# Side-chain changes in a minibinder against sigma-70 region 2

The target is sigma-70 region 2 from Eubacteriales: MHREIESMLIYLSMIDSLEGKQKFEVIYIKYRQLMFYIANKILMDAKDSEDVVHDSFLKVIEIIDKIIDPESPQTRALIVTITENKAIDLYRKHKSKKVVLFDEEYLGVPDQDVLRSVEDVDLFTKAMAALPNRYRDVLLLRYSHGYTVEEISDILSMKPENVKKTIQRARKKLGEILEAEGW

The starting binder has 92 residues: SVFKRALKRFIKLFKYLASQGNKAFNEAFNKTLKKDKDDKDYKKVKKKAKGDSPEDFLEALADELDDEDEDIDEDFIFDVLFFLVSFAFYHL

The binder meets a mostly helical site, chiefly through its helices 1 and 5. Helix 1 lies against the target from D113 to F124 and from L174 to W183. Helix 5 covers hydrophobic target residues, including F124, M128 and L139, and forms salt bridges with target R142 and R171.

All structures and binding changes described here are predictions of a computational model, not experimental observations. Each design makes one change to the parent sequence, meaning the best design so far.

## F78R

Following F78R, the binder is predicted to bind far less tightly. Binder F78, in helix 5, rests against target Y143 and R171. Arginine gives up that packing and puts a positive charge beside R171, so repulsion is a likely cause. The binder also shifts on the target, and its R5 loses a salt bridge to target E179. The parent sequence keeps F78.

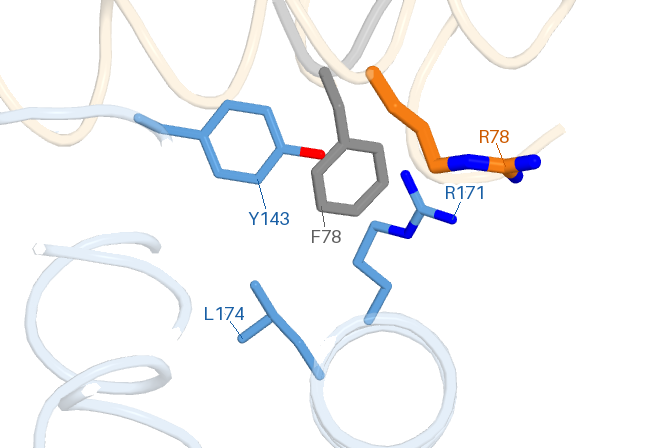
F78R beside target Y143, R171 and L174, with the old side chain gray, the new one orange and target residues blue. Dashes in these pictures mark polar contacts in a single prediction; the description keeps to bonds found in a majority of the models.

## V2Y

As a variant of the parent sequence, V2Y is a weaker binder in the model. Binder V2, in helix 1, touches target G175, L178, E179 and W183. Tyrosine hydrogen-bonds to E179 but leaves G175 and L178, and the salt bridge from binder R5 to E179 disappears. The ring may be too bulky to sit where valine does, and the change is dropped.

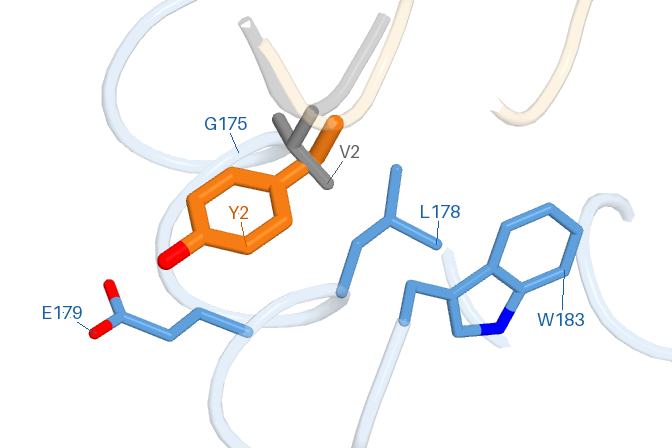
V2Y with target G175, L178, E179 and W183.

## A6F

For the A6F variant, predicted binding is about the same. In helix 1, alanine touches only target W183, whereas phenylalanine also reaches D120, F124 and L178. However, binder V2 loses target L178, binder F10 loses target F124, and binder R5 loses its salt bridge. The new ring seems largely to take over contacts from its neighbours. A6 stays.

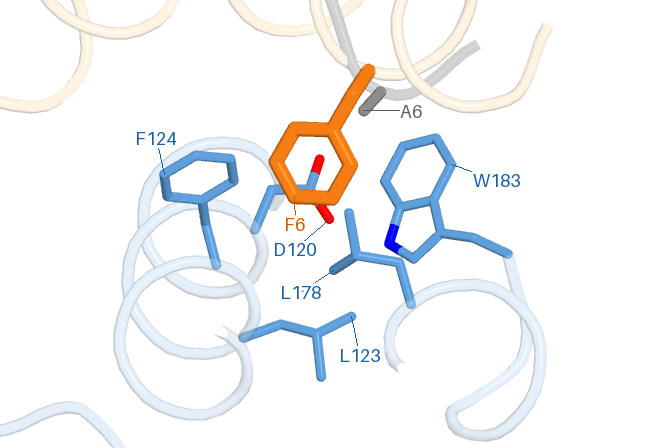
A6F among target D120, F124, L178 and W183.

## F78L

The predicted consequence of F78L is strengthened binding. Leucine keeps the contacts with target Y143 and R171, while binder F82, a turn along helix 5, gains one with target L174. A smaller hydrophobic side chain may give that neighbouring ring room to settle. F78L enters the parent sequence.

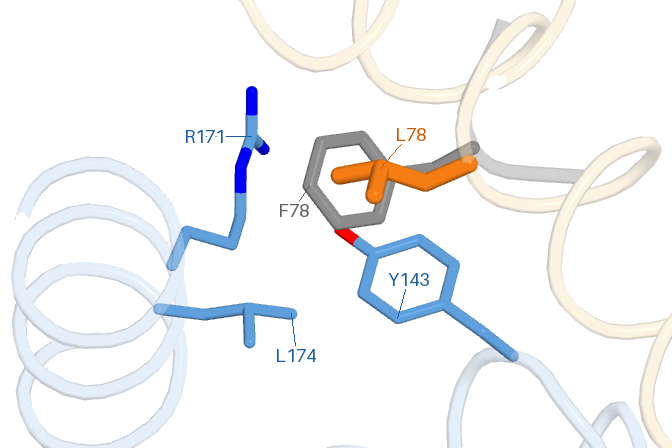
F78L with target Y143, R171 and L174.

## F82Q

F82Q leads to a large loss of predicted affinity. From helix 5, binder F82 touches target F124, M128, L139, Y143, S144 and L174. Glutamine retains only Y143 and S144. Its polar amide is probably a poor substitute for a ring among hydrophobic side chains, since burying an amide costs it hydrogen bonds to water. F82 is retained.

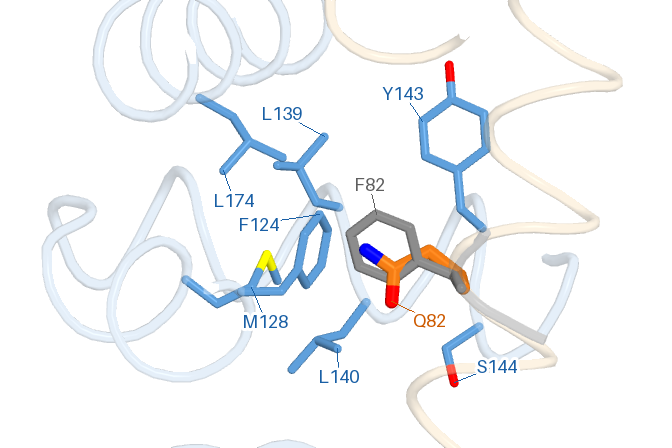
F82Q amid target F124, M128, L139, Y143, S144 and L174.

## F10D

F10D is a setback for predicted binding. Binder F10, in helix 1, lies against target D120, V121, F124 and W183. Aspartate makes backbone hydrogen bonds with target S117 and V121, but loses both aromatic partners and brings a negative charge close to D120. The new bonds apparently cannot repay those costs, and F10 stays.

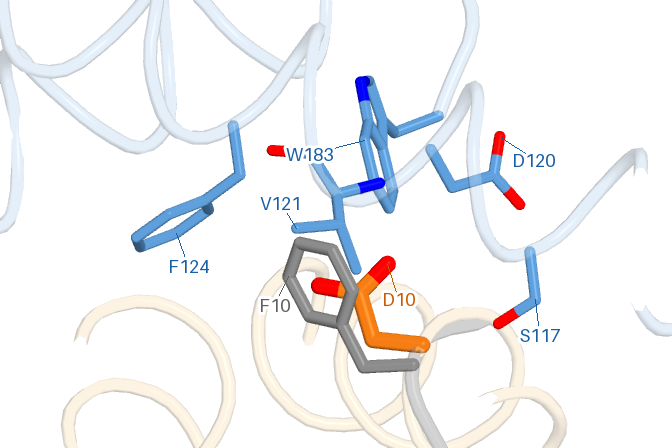
F10D near target S117, D120, V121, F124 and W183.

## R9F

Following R9F, the binder is expected to hold the target less tightly. Binder R9, in helix 1, forms a salt bridge with target D120, makes a backbone hydrogen bond with S117 and leans on W183. Phenylalanine keeps only the W183 contact, which suggests that the polar interactions matter here. The change is not kept.

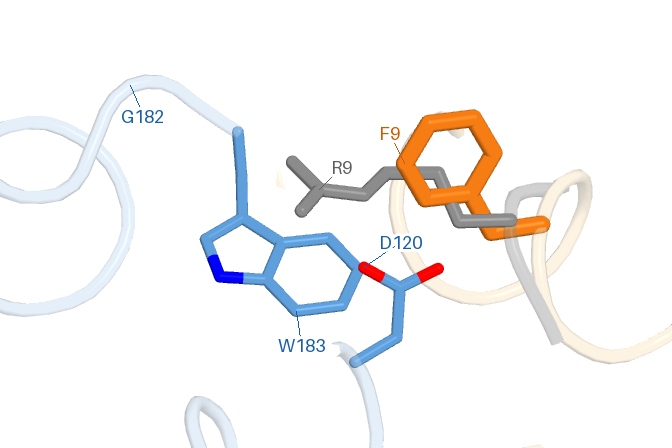
R9F beside target D120, G182 and W183.

## V85W

Compared with the parent sequence, V85W is predicted to be a stronger binder. Valine at this helix 5 position reaches only target F124. Tryptophan keeps that contact, extends to target I88, T125, M128 and L140, and hydrogen-bonds to T125. The indole probably fills hydrophobic space that valine leaves empty, and its ring NH offers a hydrogen-bond donor. V85W is carried forward with F78L.

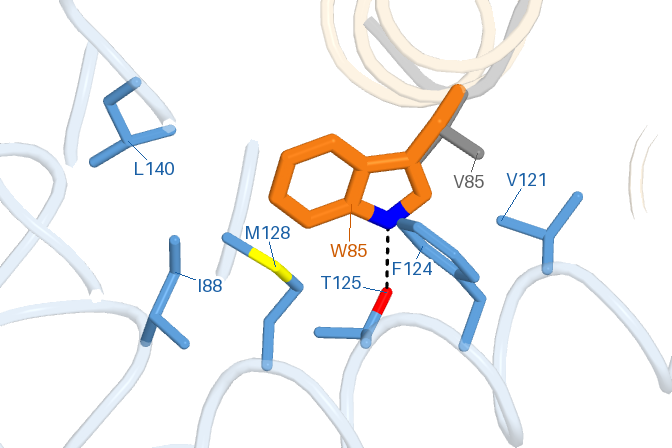
V85W among target I88, F124, T125, M128 and L140.

## V2A

For the V2A variant, the modelled interface binds about as well as before. Alanine still touches target L178 and E179 but no longer reaches G175 or W183. Read alongside V2Y, this suggests that binder position 2 tolerates trimming better than a large ring. The parent sequence keeps valine.

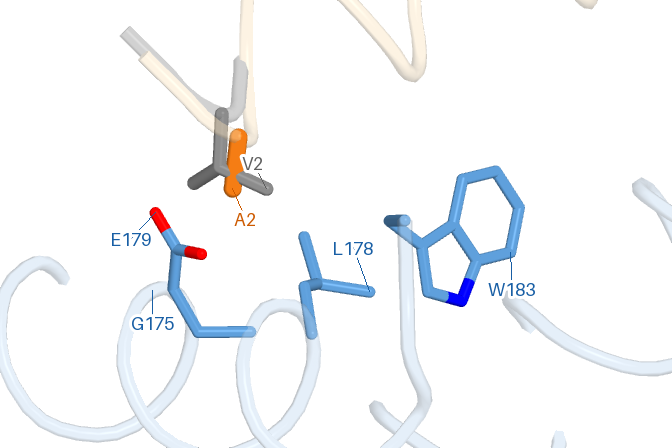
V2A with target G175, L178, E179 and W183.

## L13Y

The computed consequence of L13Y is essentially preserved binding. Binder L13, in helix 1, contacts target S117 and V118, and tyrosine adds target F102 and V114. The contacts do not explain why the extra reach brings no benefit. L13 remains.

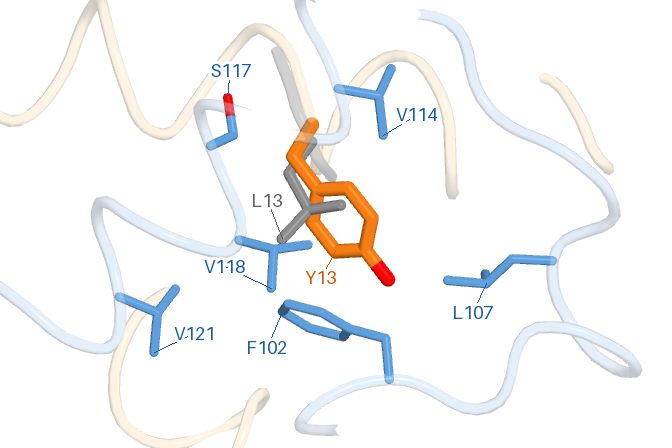
L13Y near target F102, V114, S117 and V118.

## L78G

L78G brings a loss of predicted affinity. Leucine sits against target Y143 and R171, which glycine only grazes, and binder F82 loses its contact with target S144. Lost packing is a plausible cause, and glycine also tends to destabilize helices. The benefit of shrinking F78 to leucine therefore does not extend to removing the side chain. L78 stays.

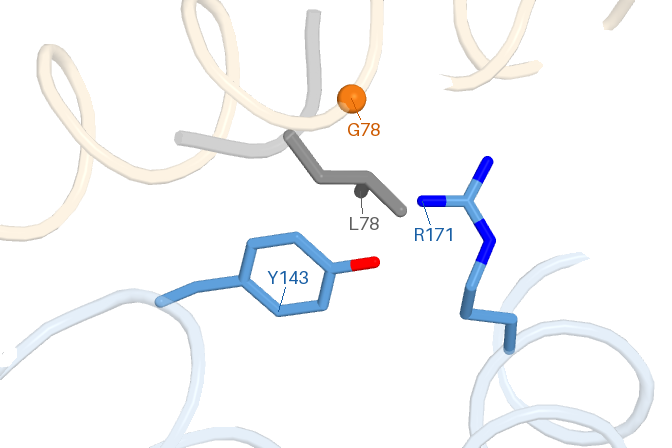
L78G beside target Y143 and R171.

## L81I

L81I is a neutral change for predicted binding. Both leucine and isoleucine contact target F124 from helix 5. They are equal in size and differ in branching, to which this contact appears insensitive. The parent sequence is unchanged.

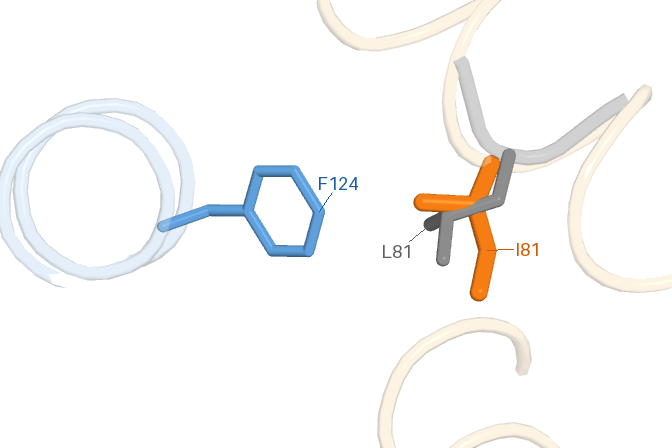
L81I next to target F124.

## F89L

Following F89L, the binder is predicted to bind more tightly. Near the end of helix 5, phenylalanine touches target K41, I42 and T125. Leucine trades K41 for target I88, and binder S86 gains a hydrogen bond to target S144 that the parent sequence lacks. The smaller side chain may fit better by the two isoleucines and let the helix adjust. F89L joins F78L and V85W.

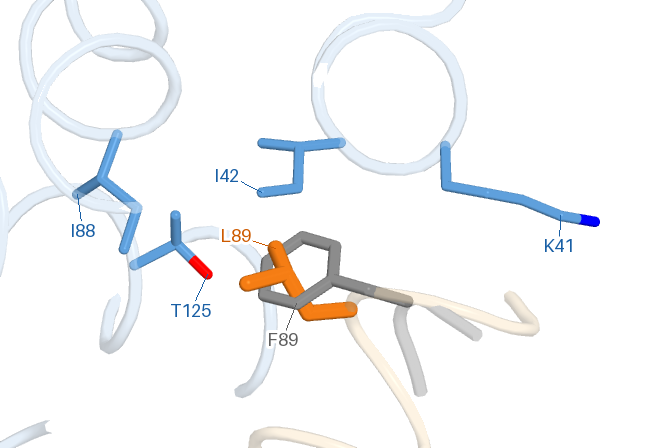
F89L with target K41, I42, I88 and T125.

## E74P

As a variant of the parent sequence, E74P is about equally effective in the model. Binder E74 forms a salt bridge with target R171, whereas proline hardly meets that residue. Binder D75 also pairs with R171 and may make E74 dispensable. The position lies early in helix 5, where proline is generally easier to accommodate. E74 is kept.

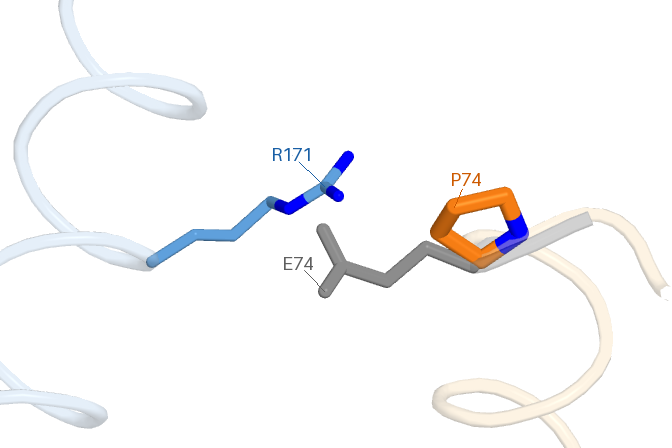
E74P next to target R171.

## F3V

For the F3V variant, computed binding is little different. Binder F3, in helix 1, lies across target R171, L174, G175 and L178, while valine only brushes L178. The contacts alone do not explain why so much packing can go at no clear cost. F3 remains.

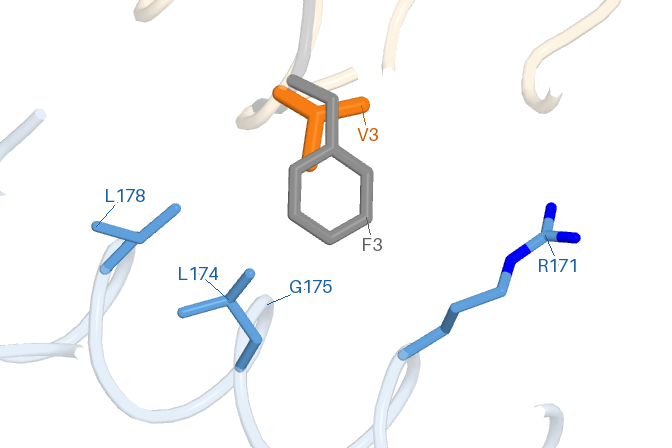
F3V near target R171, L174, G175 and L178.

## K4R

The expected consequence of K4R is preserved binding. Neither side chain makes a lasting contact with the target from this helix 1 position, and both are positive, so the interface probably sees little difference. The change is not carried forward.

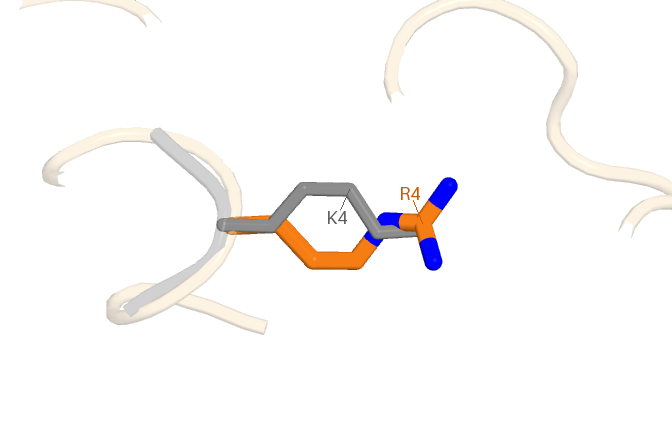
K4R on the binder, with no target residue close enough to draw.

## A88D

A88D leaves predicted affinity roughly level. Both alanine and aspartate touch target V121 from helix 5. In helix 1, binder F10 and L13 gain backbone hydrogen bonds with target S117 and binder R9 gains one with target G182, while F10 loses contact with target D120. The new charge may be tolerated because it can stay exposed to water. A88 stays.

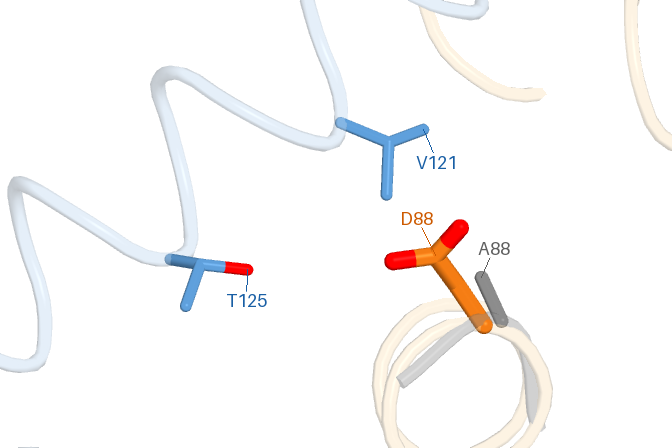
A88D beside target V121 and T125.

## The final design

The best design of the series combines F78L, V85W and F89L, all in helix 5. It is predicted to bind far better than the start, and its interface is modelled with confidence.

Its sequence is: SVFKRALKRFIKLFKYLASQGNKAFNEAFNKTLKKDKDDKDYKKVKKKAKGDSPEDFLEALADELDDEDEDIDEDFILDVLFFLWSFALYHL

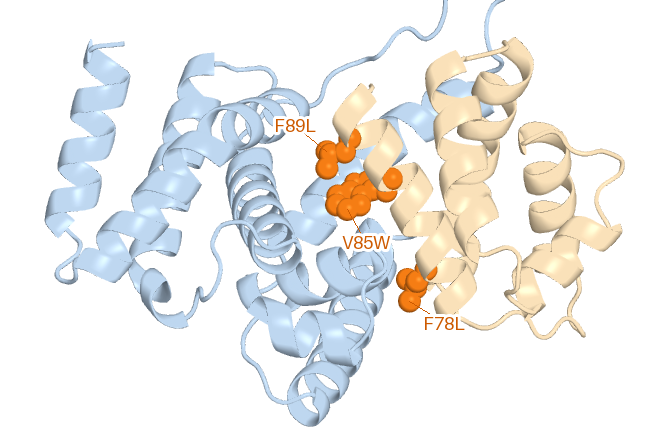
The final complex, with the target pale blue, the binder pale orange and the changed side chains L78, W85 and L89 as orange spheres.

## What this target wants from a binder

The predictions favor a hydrophobic face on binder helix 5, with each side chain sized to its place. Phenylalanine at 82 and tryptophan at 85 cover the patch around target F124 and M128, and the tryptophan also hydrogen-bonds to target T125. On either side, at binder positions 78 and 89, leucine is preferred to phenylalanine.

On helix 1, the predictions favor phenylalanine at 10, against target F124 and W183, and arginine at 9, paired with target D120. Binder positions 3, 4, 6, 13, 74, 81 and 88 each tolerate the one substitution tried, without clear gain. The salt bridges from binder R5, D75 and D79 are present in the final model, but no design tests them directly.

The predictions argue against placing like charges together, as with arginine at 78 beside target R171 or aspartate at 10 beside target D120. They also disfavor a polar side chain such as glutamine at 82, glycine at 78, a large ring at 2, and giving up the salt bridge at 9.